# Editing a minibinder against a Flavobacteriales protein

The surface covered by the binder had two main parts: a helix and its adjoining loops, where lysines lay among hydrophobic side chains, and a separate loop bearing lysines, an arginine and a tyrosine. It belonged to a PD-(D/E)XK endonuclease-like domain-containing protein from unclassified Flavobacteriales. All structures and binding outcomes described here were computed, not measured.

Target sequence, possibly a single domain of the protein: MYQSIIDKHNLISLDEESHTYTLRGSNAIFTSVTQFISNFFEPFDEYEIAKKLTKHPKYQGKNIEDILLDWKQRRDRGTVVHKQIENFIINMKNQYETNTNETLDLKSKQGIQFLKESYYQKPDKKNTHLIFPEVKIISEKLKLAGTIDLLIYNKNKNQISLVDWKTNKEIKTSENAYRHGIKGTPAEKIYDCSFERYSLQLSMYKHLLENYYHISVNGLYIVHLKETEFKVMPCQCQSIHIINMLQYTQLEKK

Starting binder, a helical miniprotein of 83 residues: SKELKEIFLDMLLEVMSAKSEEEIEKILDEFLKEAMKYGDKDDILYGYSRIYDILVDVLDDDEEQKLKDFEKEFNEYRDELNS

A model of the two together, with the target as the first chain:
Amino acid sequence: MYQSIIDKHNLISLDEESHTYTLRGSNAIFTSVTQFISNFFEPFDEYEIAKKLTKHPKYQGKNIEDILLDWKQRRDRGTVVHKQIENFIINMKNQYETNTNETLDLKSKQGIQFLKESYYQKPDKKNTHLIFPEVKIISEKLKLAGTIDLLIYNKNKNQISLVDWKTNKEIKTSENAYRHGIKGTPAEKIYDCSFERYSLQLSMYKHLLENYYHISVNGLYIVHLKETEFKVMPCQCQSIHIINMLQYTQLEKK
Amino acid sequence: SKELKEIFLDMLLEVMSAKSEEEIEKILDEFLKEAMKYGDKDDILYGYSRIYDILVDVLDDDEEQKLKDFEKEFNEYRDELNS
């Protein structure tokens, strides 16, 4: 069952510069799951905000490009963390005892600690669960593609759990959010906050896996990685919102 | 709206310079009056929530109290609207 996911993953390429997914043997244009979800919420205009900030004394002597570069560097740190966790998983799977002198990001150490506590240091889980980092999935019918940060397969139940690594300074929940998605769309009553957007992203991955790969998804988790701790945040599946969004955009029938 | 967005971005700069909770309250009251000309309750709450997100990113770690003061004033406004 999981082998069809891995076989398909090997046919999918992501151009990280353009964030464009391609499928071997197809000329189709794919929308990323992240972009699909974000289309239902007000865009964050980094350029306009950075332009405004240059007028504040705190940013005296900095231009727009300096501020945008700082924000890009924060995103680049997240990418490094994801890669370091991926490399750890690959090394554990291949049983390489390579001496790496790579200095791990403190947030990467937290992700690795999560993996040790939840799976590698639990003999029953280590023997029954397979762990795959950075798994690409796609629906040719929907023209949607995405990358799952961590896919955990339970061999005994033939079920998948999904984990999304988040390195943000803060993850806002609906308790702190008072804005919604775009009026007149299926998101108009969905709180526009980080946790809700991440939950929708994971719920779309679940939808794709269950309906287009035909494998059951049992759990959706966000793991918030800080420098000194991690927090596991279980997500409720938002399947009704995902279905409504797909119907609204006419990608699936009512 | 474009006008409402500029009002909130102007408010952002003033909150970043504020030195007390009283200044933050005064700033929010002033900008609320102007914002009400261009948006309803939901639009205004949306604007505040967006500014909160920006403040999380732009305030230094030793400015946590200012973020809490802003959040406190925002919650008081929300509670007033719901009463």

The binder's first helix lay against target Lys52, Leu53 and His56. Its third ran from target Arg179 and Lys172 toward Arg74 and Lys58, and its fourth met target Tyr178. Each variant was compared with its parent, the best design up to that point.

## Glu10 and Ile16

For the variant with glutamate in place of Asp10 and isoleucine in place of Met16, predicted binding strength fell. Both edits lay in the first helix. Glu10 kept the salt bridge to target Lys52, but Ile16 touched target His56 and Lys58, where methionine had reached Leu53, His56 and Tyr59. The shorter, branched side chain may have fitted this patch less well.

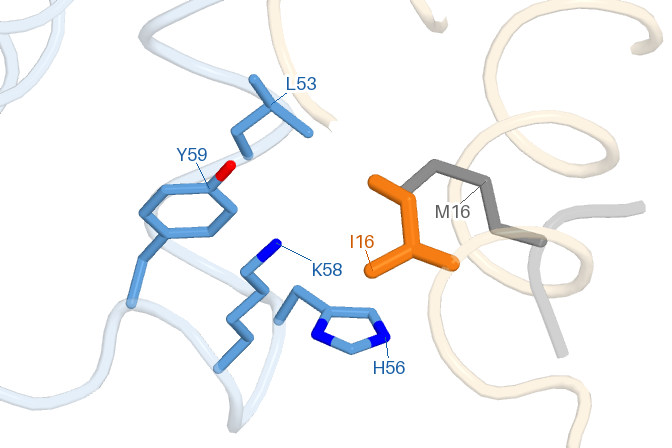
Isoleucine in place of Met16 near target Leu53, His56, Lys58 and Tyr59, with the old side chain gray, the new one orange and target residues blue. The close-ups each come from a single predicted structure, whose polar contacts are dashed; the text counts only contacts that most of the models share.

## Phe45

Modelling phenylalanine in place of Leu45 suggested much poorer binding. The leucine, in the third helix, had only grazed target Tyr178, and the variant could not be placed reliably on the target. The ring may have been too bulky here.

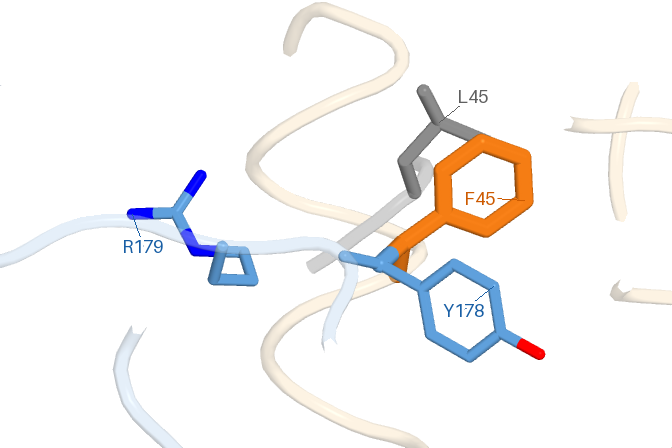
Phenylalanine in place of Leu45, with target Tyr178 and Arg179.

## Gln58 and Tyr74

With glutamine in place of Val58 and tyrosine in place of Phe74, the modelled complex seemed far more loosely bound. No dependable binding arrangement emerged. Val58 had rested against target Leu53 and Phe74 against target Tyr178, so both edits added polarity at hydrophobic contacts.

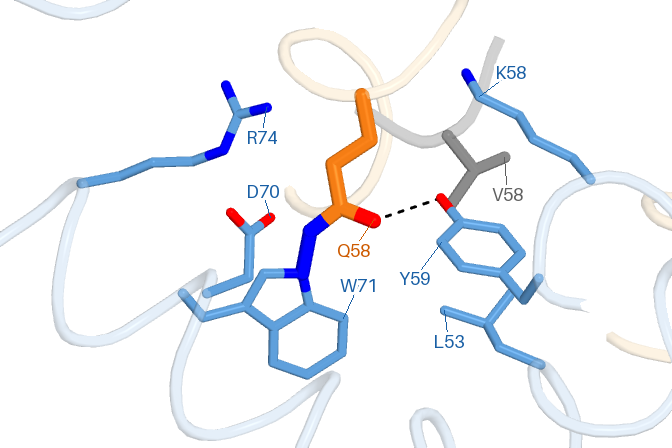
Glutamine in place of Val58, with target Leu53, Lys58, Trp71 and Arg74.

## Tyr50 and Ile78

The predicted effect of tyrosine in place of Arg50 and isoleucine in place of Arg78 was a reduction in binding. Tyr50 kept a hydrogen bond to the backbone of target Pro43 and added contacts with Glu42, Phe44 and Asp45. Ile78, however, lost the arginine's hydrogen bond and packing with target Tyr178. The binder also shifted, drawing Met16 away from target Leu53 and His56.

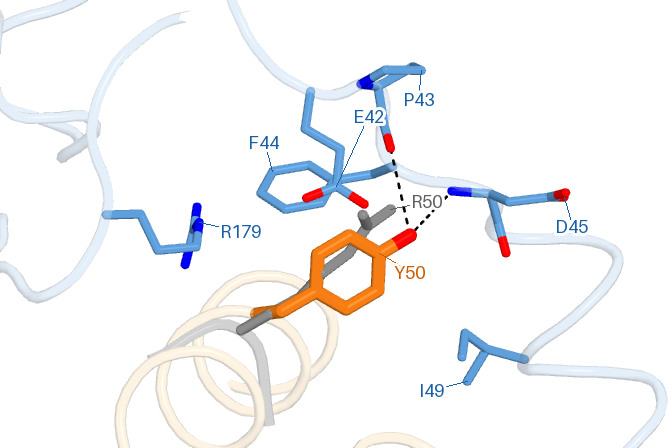
Tyrosine in place of Arg50, with target Glu42, Pro43, Phe44 and Asp45.

## Glu10 and Pro43

For glutamate in place of Asp10 and proline in place of Asp43, expected binding strength dropped sharply. The binder's position became uncertain. Asp43 had made no consistent target contact, and Glu10 had earlier preserved the bridge to target Lys52, so proline may have disturbed the third helix, although it was not tried alone.

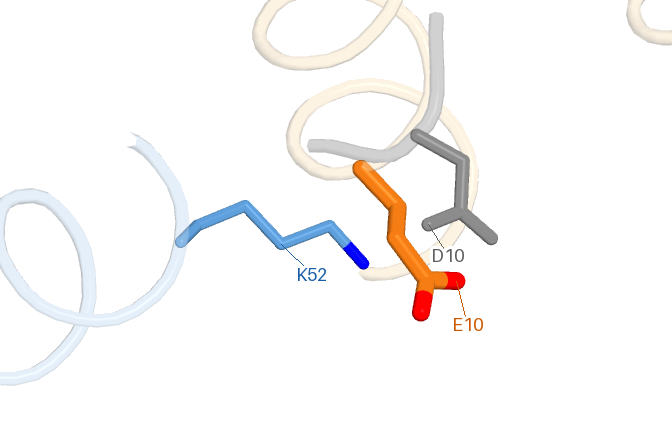
Glutamate in place of Asp10 beside target Lys52, with the variant overlaid on the parent's pose.

## Glu13 and Glu57

Predictions for glutamate in place of both Leu13 and Asp57 suggested poorer binding. Glu13 stayed against target Lys52 and His56 but lost Leu53, a hydrophobic neighbor presumably better served by leucine. Glu57 kept a backbone hydrogen bond to target Arg74 and reached Phe44, evidently without offsetting the losses.

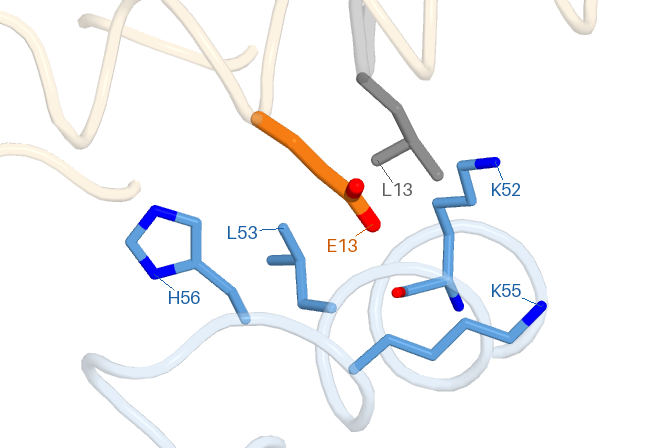
Glutamate in place of Leu13, with target Lys52, Leu53, Lys55 and His56.

## Ile45 and Asp49

With isoleucine in place of Leu45 and aspartate in place of Ser49, the predicted complex seemed much more tightly bound. Serine, in the third helix, had engaged only target Arg179. Aspartate formed salt bridges with target Lys172 and Arg179 and hydrogen bonds to the backbone of Tyr178 and Arg179, as suits a carboxylate in a basic loop. Ile45 settled against target Tyr178, which leucine had only brushed. Either edit could have contributed, and both passed into the new parent.

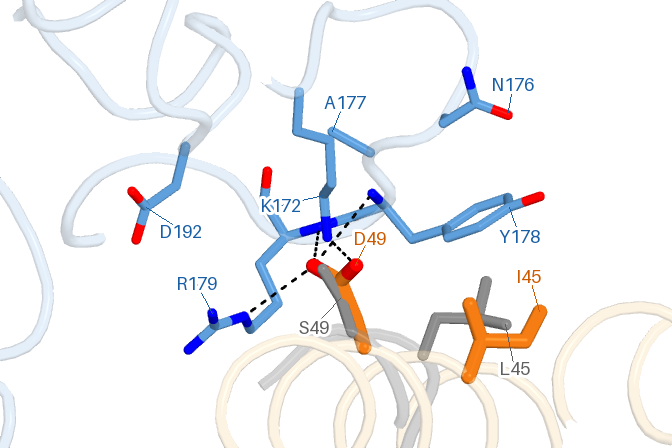
Aspartate in place of Ser49 and isoleucine in place of Leu45, with target Lys172, Tyr178 and Arg179.

## Ile6 and Thr58

Judged against this parent, isoleucine in place of Glu6 and threonine in place of Val58 reduced predicted binding. Ile6 gave up a salt bridge to target Lys52, and the more polar Thr58 no longer lay against target Leu53. New salt bridges from the following binder loop to target Arg74 and Arg77 apparently did not compensate.

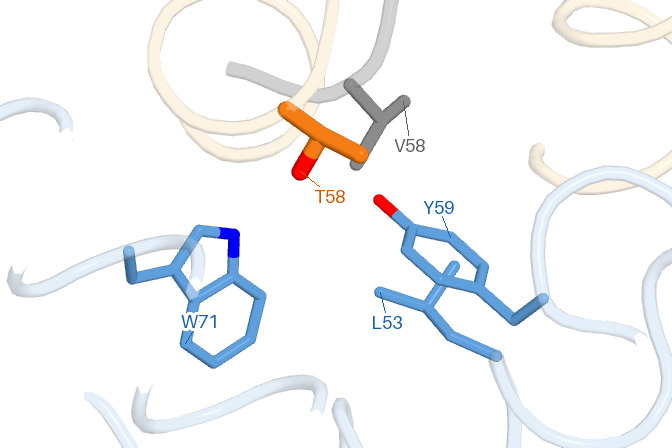
Threonine in place of Val58, with target Leu53, Tyr59 and Trp71.

## Met53

For methionine in place of Asp53, computed binding strength shrank greatly. The aspartate, one helical turn from Asp49, had bridged target Lys172 and Arg179, whereas methionine only skimmed Lys172 and Ser194. This lone edit suggested that the basic loop needed the negative charge.

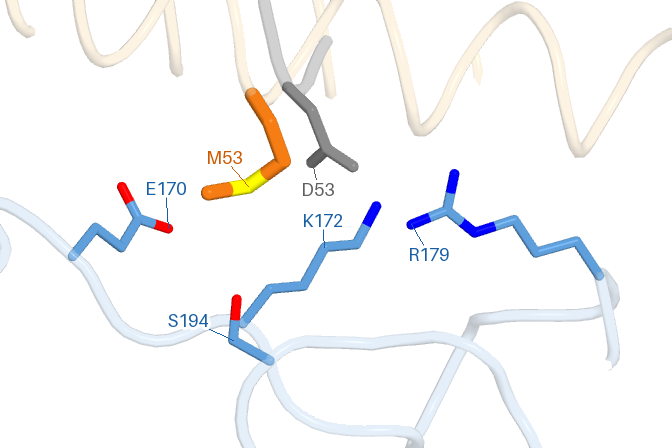
Methionine in place of Asp53, with target Glu170, Lys172, Arg179 and Ser194.

## Asp17 and Lys71

Modelling aspartate in place of Ser17 and lysine in place of Glu71 pointed to weaker binding. Asp17 retained the hydrogen bond to target His56, and Lys71 made fuller contact with target Asn176. Binder Leu13 lost a backbone hydrogen bond to target His56, but the contacts offered no clear explanation.

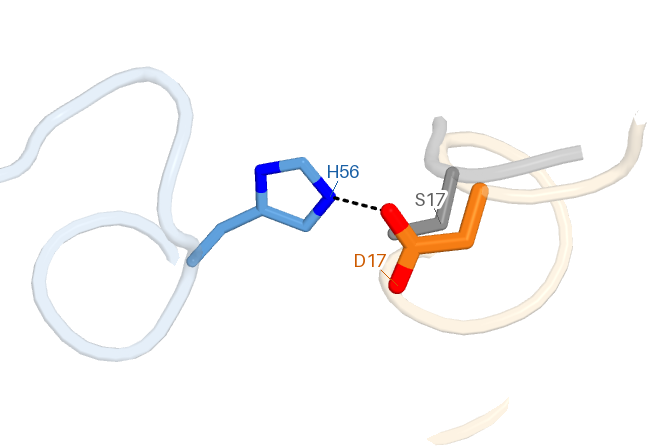
Aspartate in place of Ser17, with target His56.

## Lys9 and Phe13

With lysine in place of Leu9 and phenylalanine in place of Leu13, the complex was predicted to be far looser. Lys9 still lay against target Lys52, bringing like charges together. Phe13 exchanged target Leu53 for Lys55, and binder Val58 also lost Leu53. Repulsion, poorer hydrophobic packing or both may have been responsible.

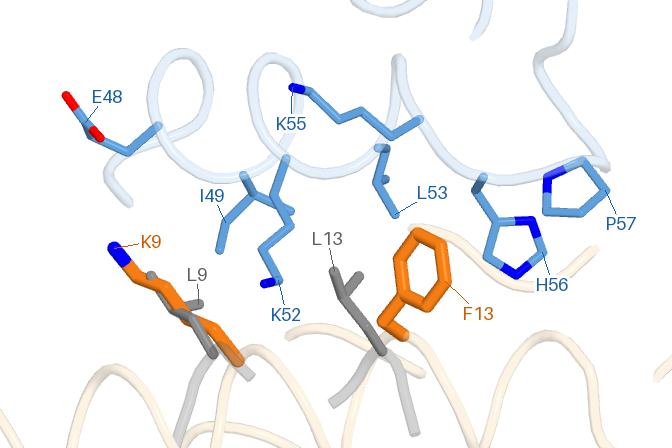
Phenylalanine in place of Leu13 and lysine in place of Leu9, with target Lys52, Leu53, Lys55 and His56.

## Trp49 and Gln54

The computed effect of tryptophan in place of Asp49 and glutamine in place of Ile54 was a large reduction in binding. No convincing complex was obtained. Tryptophan could not reproduce the salt bridges to target Lys172 and Arg179, and glutamine put a polar group where isoleucine had met target Ile49.

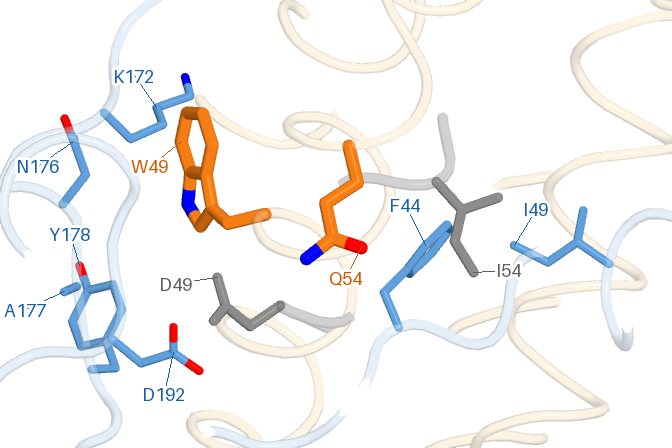
Tryptophan in place of Asp49 and glutamine in place of Ile54, with target Phe44, Ile49, Lys172 and Tyr178.

## Trp78

For tryptophan in place of Arg78, predicted binding strength declined steeply. The fourth-helix arginine had hydrogen-bonded to target Tyr178 and lain against it, but tryptophan made no lasting target contact. Distant Met16 also lost target Leu53 and His56, hinting that the arginine helped seat the whole binder.

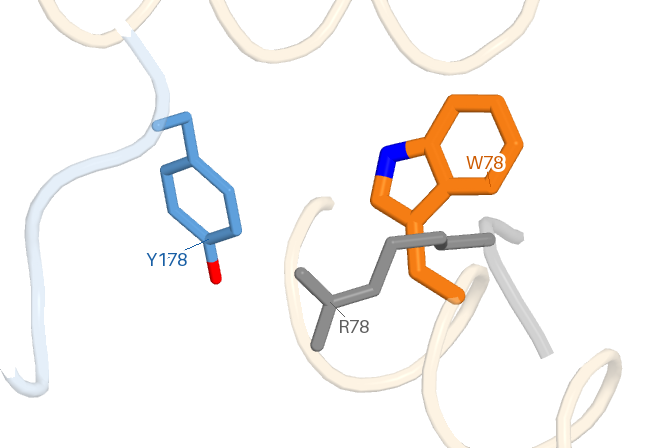
Tryptophan in place of Arg78, with target Tyr178.

## Asn53 and Phe63

Calculations on asparagine in place of Asp53 and phenylalanine in place of Glu63 suggested much poorer binding. The variant had no well-defined placement. Glu63, in a loop, had scarcely met target Lys58, so losing the charge that paired with target Lys172 and Arg179 was the likelier cause, consistent with Met53.

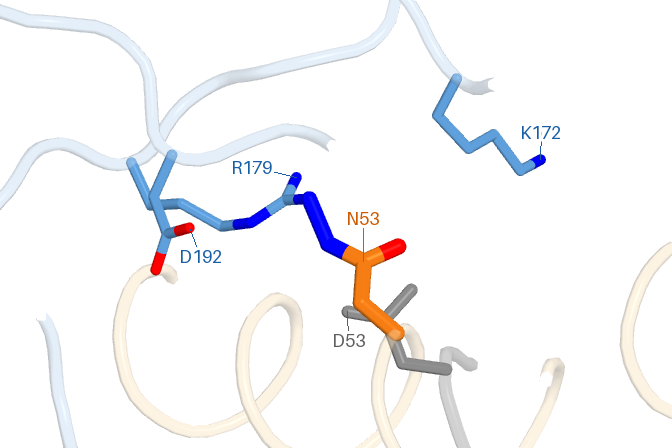
Asparagine in place of Asp53, with target Lys172, Arg179 and Asp192.

## Lys46

With lysine in place of Tyr46, the modelled complex seemed more tightly bound. Both side chains lay against target Arg179 from the third helix, so the contacts did not explain the gain. This variant became the parent.

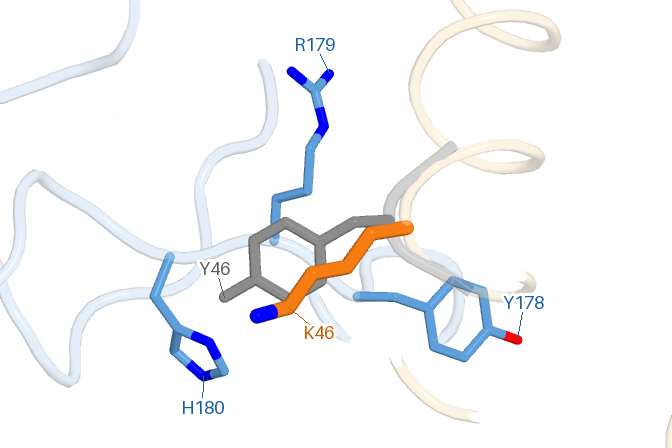
Lysine in place of Tyr46, with target Tyr178, Arg179 and His180.

## Leu78

Relative to that parent, leucine in place of Arg78 greatly reduced expected binding. Like isoleucine and tryptophan, it failed to hold target Tyr178, and binder Met16 again lost target His56. Arginine's long reach and polar tip appeared to suit this position.

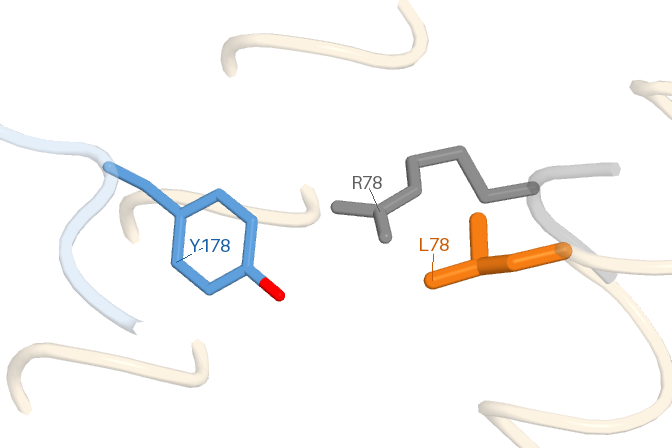
Leucine in place of Arg78, with target Tyr178.

## Met57 and Lys75

For methionine in place of Asp57 and lysine in place of Asn75, predicted binding strength grew. Met57 kept the backbone hydrogen bond to target Arg74 and added packing against Phe44 and Trp71, aromatic partners suited to a flexible, nonpolar side chain. Lys75 only brushed target Asn176 and Tyr178. Methionine was thus the more plausible contributor, though it was not tested alone. Both edits were kept.

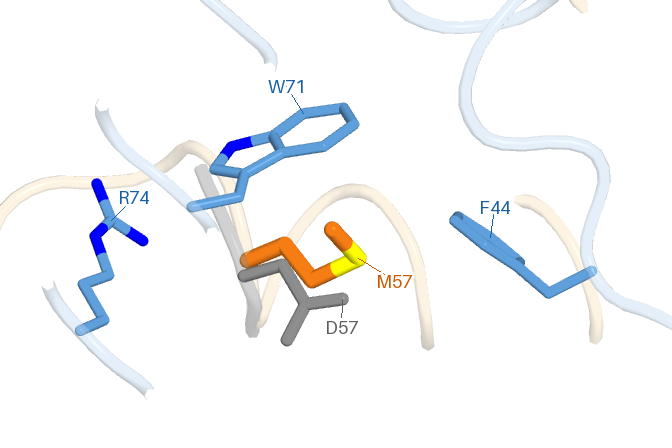
Methionine in place of Asp57, with target Phe44, Trp71 and Arg74.

## The resulting design

The best design carried Ile45, Lys46, Asp49, Met57 and Lys75. It was predicted to bind far better than the starting binder, with a confidently modelled interface.

Final sequence: SKELKEIFLDMLLEVMSAKSEEEIEKILDEFLKEAMKYGDKDDIIKGYDRIYDILVMVLDDDEEQKLKDFEKEFKEYRDELNS

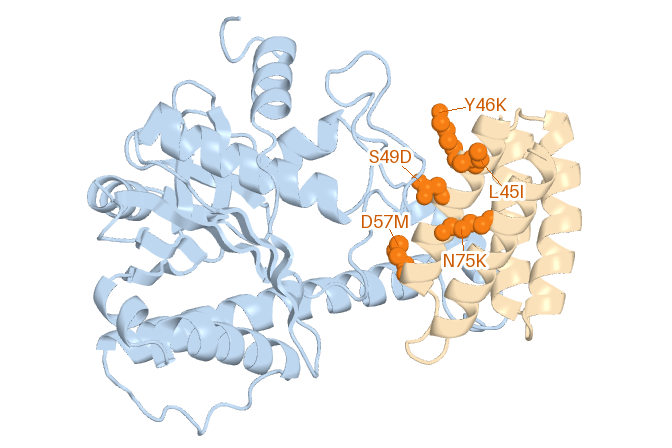
The final complex, with the target pale blue, the binder pale orange and side chains that differ from the start as orange spheres.

## What the target asked of a binder

The predictions favored aspartates at binder positions 49 and 53, facing target Lys172 and Arg179, with lysine preferred to tyrosine at 46. Around target Tyr178, they favored a hydrogen-bonding arginine at 78 and, alongside Asp49, isoleucine at 45.

Elsewhere they favored nonaromatic hydrophobic side chains: Leu9, Leu13, Met16 and Val58 around target Lys52, Leu53 and His56, and Ile54 and Met57 against target Phe44, Ile49 and Trp71. Binder Glu6 and Asp10 paired with target Lys52. Many of these preferences rested on paired edits and were correspondingly less certain.

The clearest changes to avoid, according to the predictions, were removing the charge at 53, putting a hydrophobic residue at 78 and placing phenylalanine at 45. Variants that added polarity at 9, 13, 54 or 58, or proline at 43, were also disfavored.